Student: The target is SufU, a zinc-dependent sulfurtransferase. Its site is a helical surface with adjoining loops, mixing nonpolar and charged side chains. The binder is a nanobody, and numbering runs sequentially along each chain.

Target: MDDLYRELILDHYQHPHHHGEIPEADITYEDSNPLCGDKIRFDIKVKNGIVEDVRFNGKGCAISQASASMLSDELVGKSLDEIKKLDKQFILDMLGIPLGPTRIKCALLPLKVVKAGAYGITTWPDEEDED

Starting nanobody: QVQLQESGGGLVQPGGSLRLSCAASGSDFIFNFMGWYRQDPGKGRELVALINKVGIAFYAGSVKGRFTISRDNAKNTVYLEMSSLKPEDTAVYYCNAVRYSSEDEPDDFWGQGTQVTVSS

Tutor: Every structure and change in binding here is predicted rather than measured. Each mutant is compared with the template, the best design so far.

Student: What happens with leucine in place of Phe33, in the nanobody's CDR1?

Tutor: It comes out behind in the prediction. Phe33 rests against the target's Tyr5, Gly96 and Ile97. The mutant cannot be placed reliably, so a need for the broad ring is only an inference.

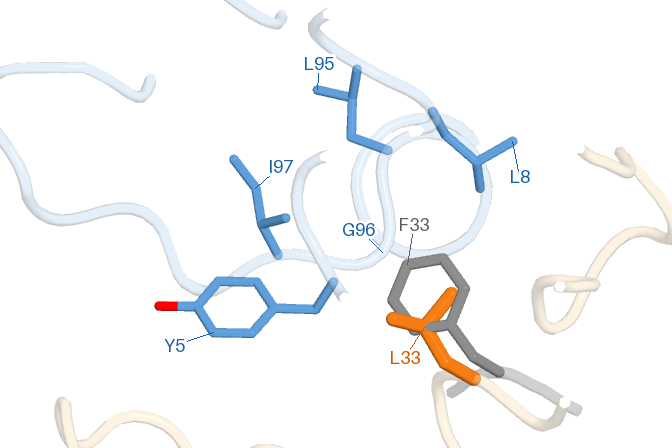
Leucine (orange) in place of Phe33 (gray), with target residues including Tyr5, Gly96 and Ile97 in blue. Each close-up shows one of several predicted models, with close polar atoms joined by dashes; the discussion ignores those that don't recur across predictions.

Student: And valine in place of Leu50 with leucine in place of Ala57, both in CDR2?

Tutor: That is a predicted loss. Leu50 meets the target's Tyr5, while Ala57 grazes its Leu8. No dependable complex emerges, and neither mutation can be blamed alone.

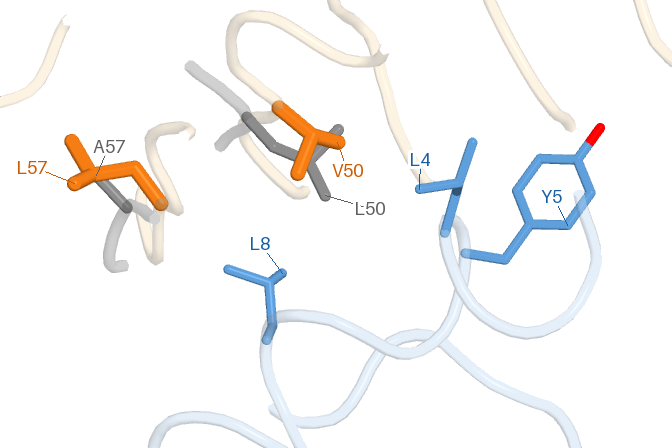
Valine in place of Leu50 and leucine in place of Ala57, with target Leu4, Tyr5 and Leu8.

Student: What about tyrosine in place of Leu50 and serine in place of Lys53, also in CDR2?

Tutor: The pair underperforms in silico, and its position on SufU is uncertain. Serine cannot reproduce Lys53's salt bridge to the target's Asp93, though the tyrosine could also be responsible.

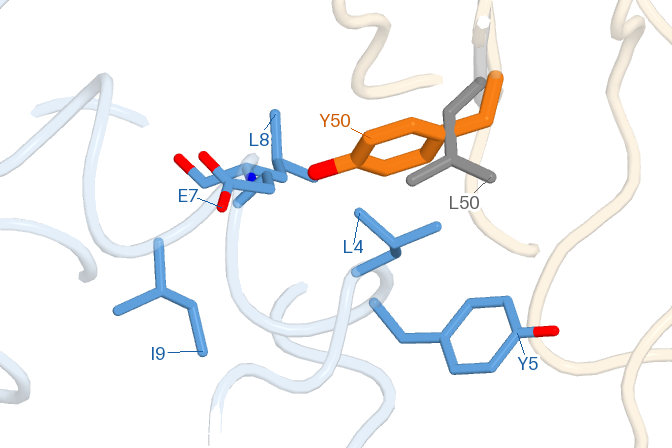
Tyrosine in place of Leu50, overlaid on the template's pose, with target Leu4, Tyr5, Glu7 and Leu8.

Student: In CDR3, how does leucine in place of Tyr100 fare?

Tutor: It is predicted to impair binding. Tyr100 hydrogen-bonds to the target's Asp3 and lies against its Tyr5, Ile97 and Pro98. Losing both ring and hydroxyl may matter, but there is no trustworthy mutant structure to check.

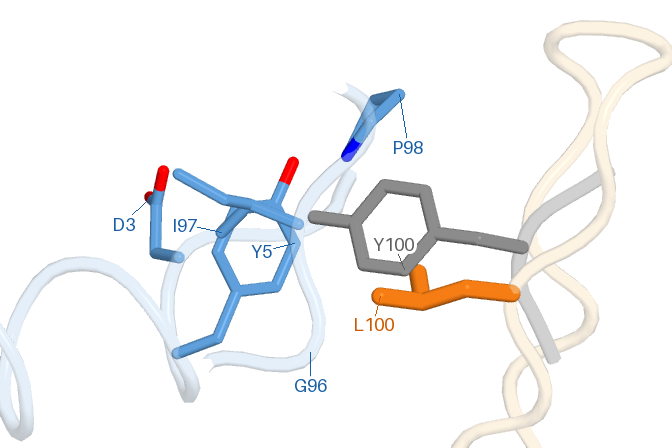
Leucine in place of Tyr100, with target Asp3, Tyr5, Ile97 and Pro98.

Student: And phenylalanine in place of Leu50?

Tutor: It brings a large predicted gain and becomes the template. Where leucine met the target's Tyr5, phenylalanine spans its helical Leu4, Glu7 and Leu8, probably covering more nonpolar surface. The binder's Phe33 gains the target's Leu4 as framework Tyr37 loses it, and the binder's Asn32 settles against the target's Gly96.

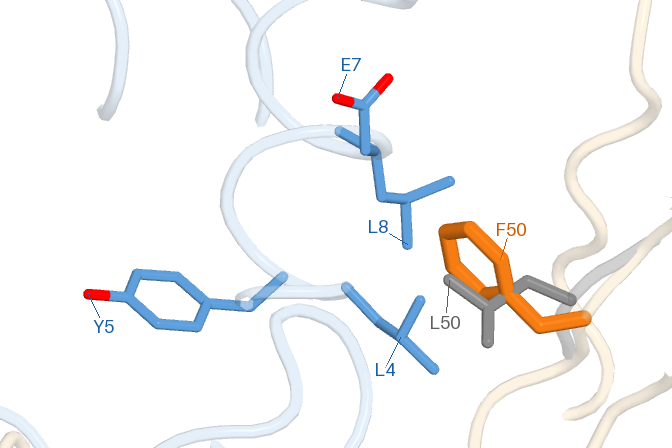
Phenylalanine in place of Leu50, with target Leu4, Tyr5, Glu7 and Leu8.

Student: What does phenylalanine in place of Ile56 do in CDR2?

Tutor: It underperforms in silico. The ring keeps isoleucine's contacts with the target's Leu8, Met70, Glu74 and Met94 and adds Asp73. The cost may lie elsewhere: the binder's Asn32 loses its packing and backbone hydrogen bond with the target's Gly96, and framework Leu47 leaves the target's Leu4.

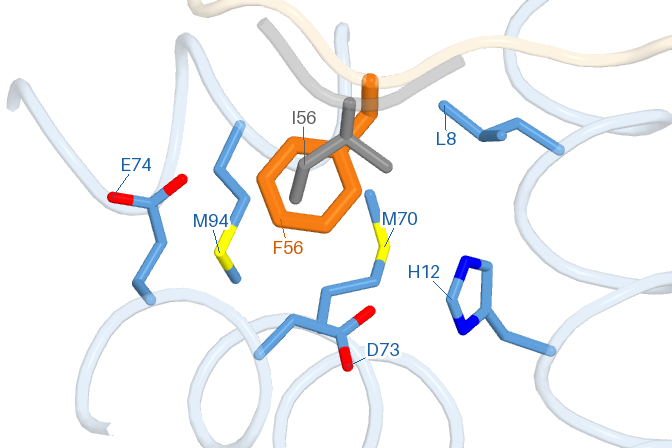
Phenylalanine in place of Ile56, with target Leu8, Met70, Asp73, Glu74 and Met94.

Student: How about methionine in place of Phe33 with leucine in place of Phe50?

Tutor: That comes out far behind in the prediction, with no reliable arrangement. Both rings touch the target's Leu4 in the template, and aliphatic replacements may cover that helix less well.

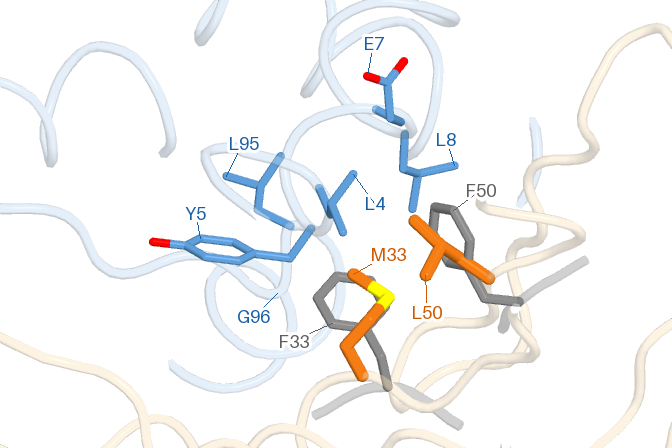
Methionine in place of Phe33 and leucine in place of Phe50, with target Leu4, Tyr5, Leu8 and Gly96.

Student: Suppose phenylalanine in place of Ile56 comes with tyrosine in place of Pro106, in CDR3?

Tutor: Predicted binding is about level, so the template stays. Phe56 adds the target's His12 and Asp73. Unlike proline, which has no stable contact, Tyr106 reaches the target's Met1, as does the binder's Val98. Extra contacts need not mean a better design.

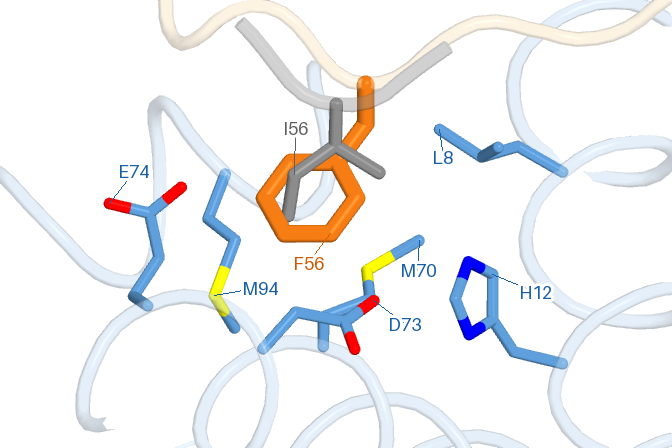
Phenylalanine in place of Ile56, with target His12, Met70, Asp73 and Met94.

Student: What of leucine in place of Phe33 with isoleucine in place of CDR2's Val54?

Tutor: The predicted loss is large, and the complex is too uncertain to read. Val54 sits against the target's Phe90, Asp93 and Met94, where extra bulk may fit poorly. However, Leu33 alone was already unfavorable in the starting design.

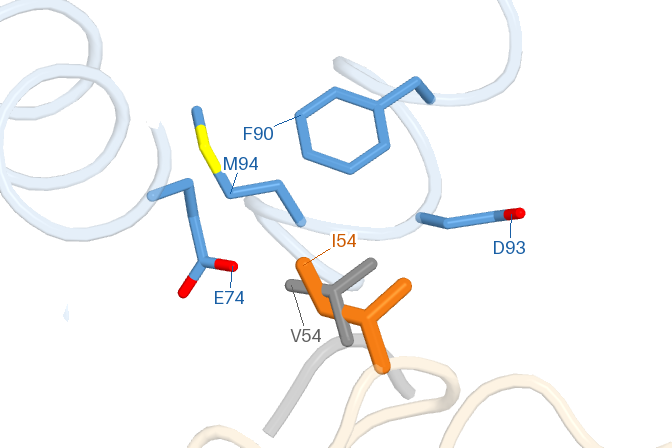
Isoleucine in place of Val54, with target Glu74, Phe90, Asp93 and Met94.

Student: And alanine in place of CDR2's Phe58 with threonine in place of CDR3's Glu103?

Tutor: They are predicted to impair binding greatly. Phe58 leans on the target's Asp11, while Glu103 meets its Pro98 and Leu99 and hydrogen-bonds to its Gly100 backbone. Shorter side chains may not reach, although no credible mutant structure confirms this.

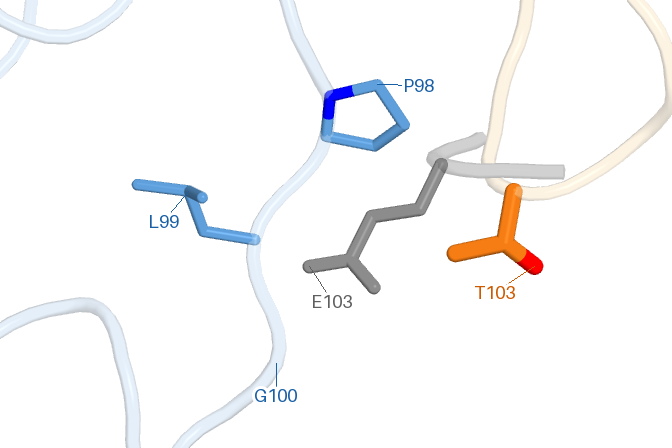
Threonine in place of Glu103, with target Pro98, Leu99 and Gly100.

Student: What about threonine in place of Ala57?

Tutor: It comes out behind in the prediction. Both residues only brush the target's Leu8, so the contacts do not explain why.

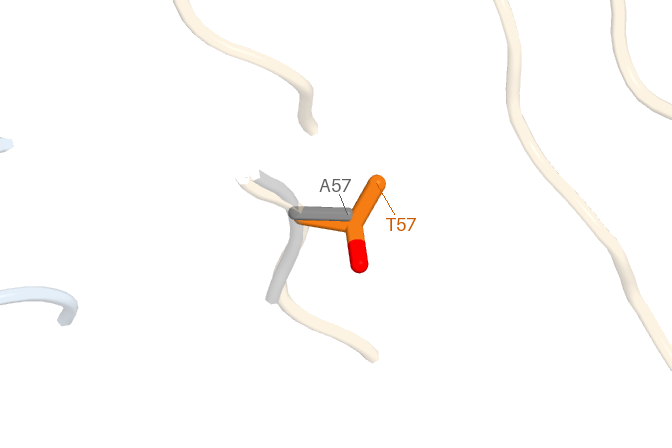
Threonine in place of Ala57, with no target residue near enough to draw.

Student: How does leucine in place of Phe50 do with serine in place of Ile56?

Tutor: It is a predicted loss. Leu50 only skims the target's Leu4 and Tyr5, and small, polar Ser56 scarcely reaches its Leu8, Glu74 and Met94. Neighbors adjust, with the binder's Phe58 gaining the target's Leu8, but apparently not enough to replace the nonpolar packing.

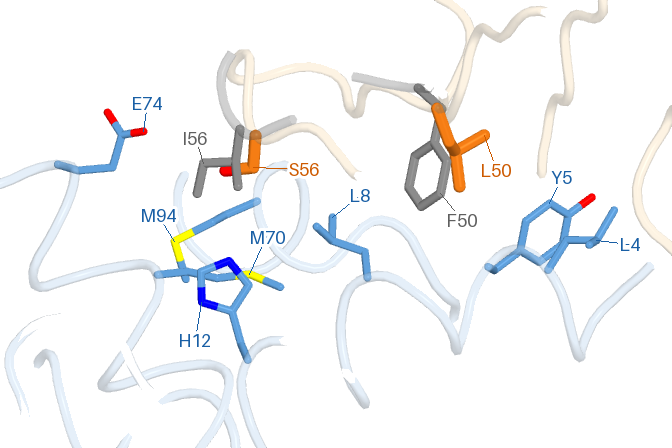
Serine in place of Ile56 and leucine in place of Phe50, with target Leu4, Leu8, Met70 and Met94.

Student: And valine in place of Ile56 with leucine in place of Ala57?

Tutor: This mutant underperforms heavily in silico and has no dependable placement. Valine may underfill the space by the target's Met70 and Met94, or Leu57, present in an earlier losing pair, may disturb the loop.

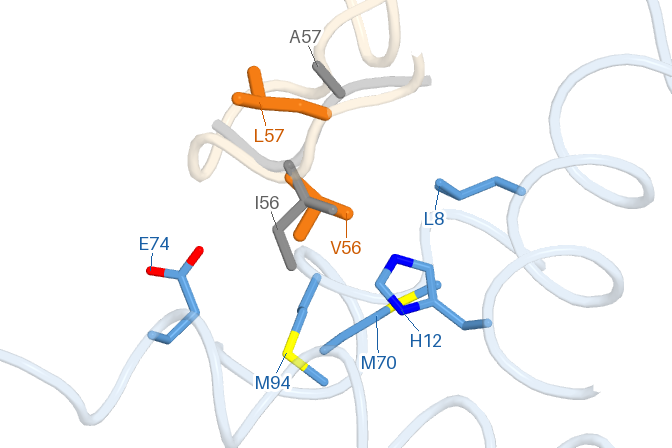
Valine in place of Ile56 and leucine in place of Ala57, with target Leu8, Met70, Glu74 and Met94.

Student: What follows from isoleucine in place of Val54 with glycine in place of Phe58?

Tutor: A large predicted loss. Ile54 keeps valine's partners and adds the target's Glu74, while Gly58 gives up its Asp11 and only grazes its Leu4. The nanobody shifts, and its Asn32 loses the hydrogen bond to the target's Gly96, though its Asn52 gains one to the target's Asp93 backbone. Either added bulk or the missing ring could cause the movement.

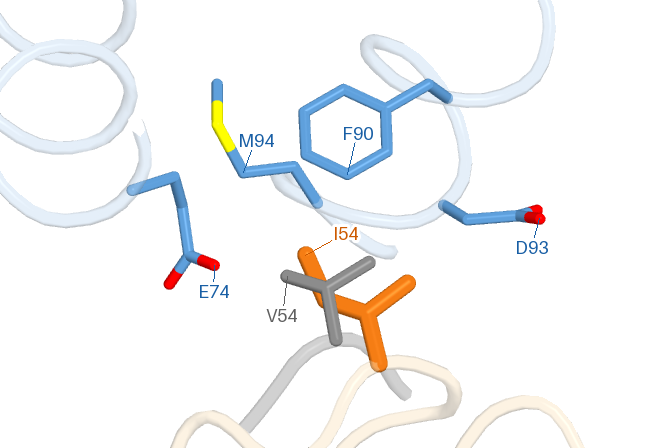
Isoleucine in place of Val54, with target Glu74, Phe90, Asp93 and Met94.

Student: How about threonine in place of Asn52, in CDR2, with threonine in place of Ala57?

Tutor: The pair comes out far ahead in the prediction and becomes the template. Like asparagine, Thr52 touches the target's Met94 and hydrogen-bonds to its backbone, while Thr57 still just brushes the target's Leu8. Since Thr57 alone was unfavorable, Thr52 appears responsible, at least in this pairing. The contacts do not explain it, but its branched side chain might steady the loop.

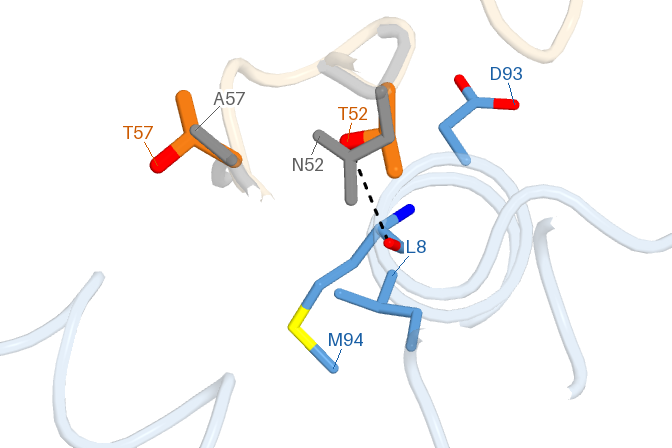
Threonines in place of Asn52 and Ala57, with target Leu8, Asp93 and Met94.

Student: And phenylalanine in place of Ile56 with phenylalanine in place of CDR3's Arg99?

Tutor: This outperforms the template in silico, and both mutations are kept. Phe56 retains the target's Met70 and Met94 but not its Leu8 or Glu74, and the binder's Thr52 stops packing against that Met94. Neither residue at binder position 99 has a lasting target contact. The contacts leave the gain unexplained, and neither mutation earns the credit alone.

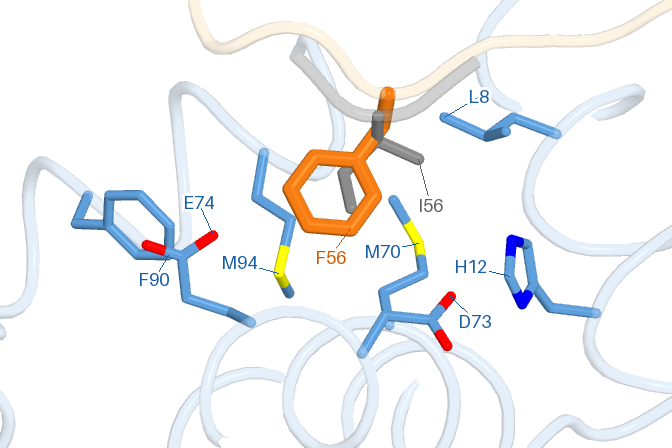
Phenylalanine in place of Ile56, with target Leu8, Met70, Glu74 and Met94.

Student: Which design is best overall?

Tutor: That one, carrying Phe50, Thr52, Phe56, Thr57 and Phe99. It comes out far ahead of the start in the prediction, with a confidently modelled interface.

Final nanobody: QVQLQESGGGLVQPGGSLRLSCAASGSDFIFNFMGWYRQDPGKGRELVAFITKVGFTFYAGSVKGRFTISRDNAKNTVYLEMSSLKPEDTAVYYCNAVFYSSEDEPDDFWGQGTQVTVSS

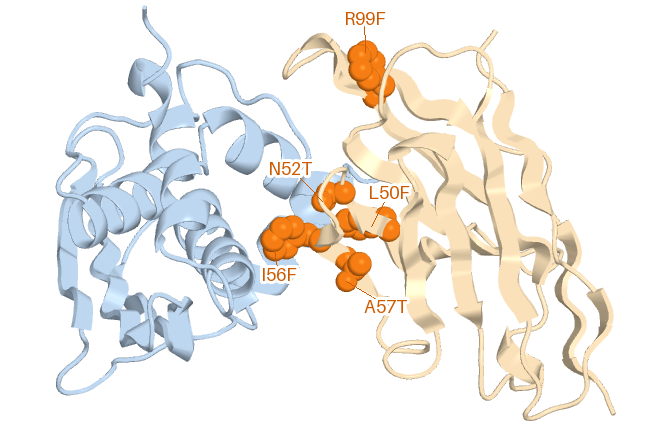
The final complex, with the target pale blue, the binder pale orange and side chains that differ from the start as orange spheres.

Student: So what does SufU want from a binder?

Tutor: The predictions favor phenylalanines at binder positions 33 and 50, against the target helix bearing Leu4 and Leu8, and Tyr100 against its Tyr5, Ile97 and Pro98. They also favor Thr52, seen only alongside Thr57. Position 56 suits a sizable nonpolar side chain facing the target's Met70 and Met94, though phenylalanine's merit depends on the accompanying mutations.

Around these, the favored design keeps Asn32 and Glu103 for hydrogen bonds to the target's loop backbone, and Lys53 and Glu103 for salt bridges to its Asp93 and Arg103. Val54 stays beside the target's Phe90, and Phe58 beside its Asp11. None of these is mutated alone, so their individual importance is less certain.

The predictions discourage removing the rings at binder positions 33, 50 and 100. On the weaker evidence of paired mutations, they also discourage shrinking 56 or 58, enlarging 54, or putting leucine at 57.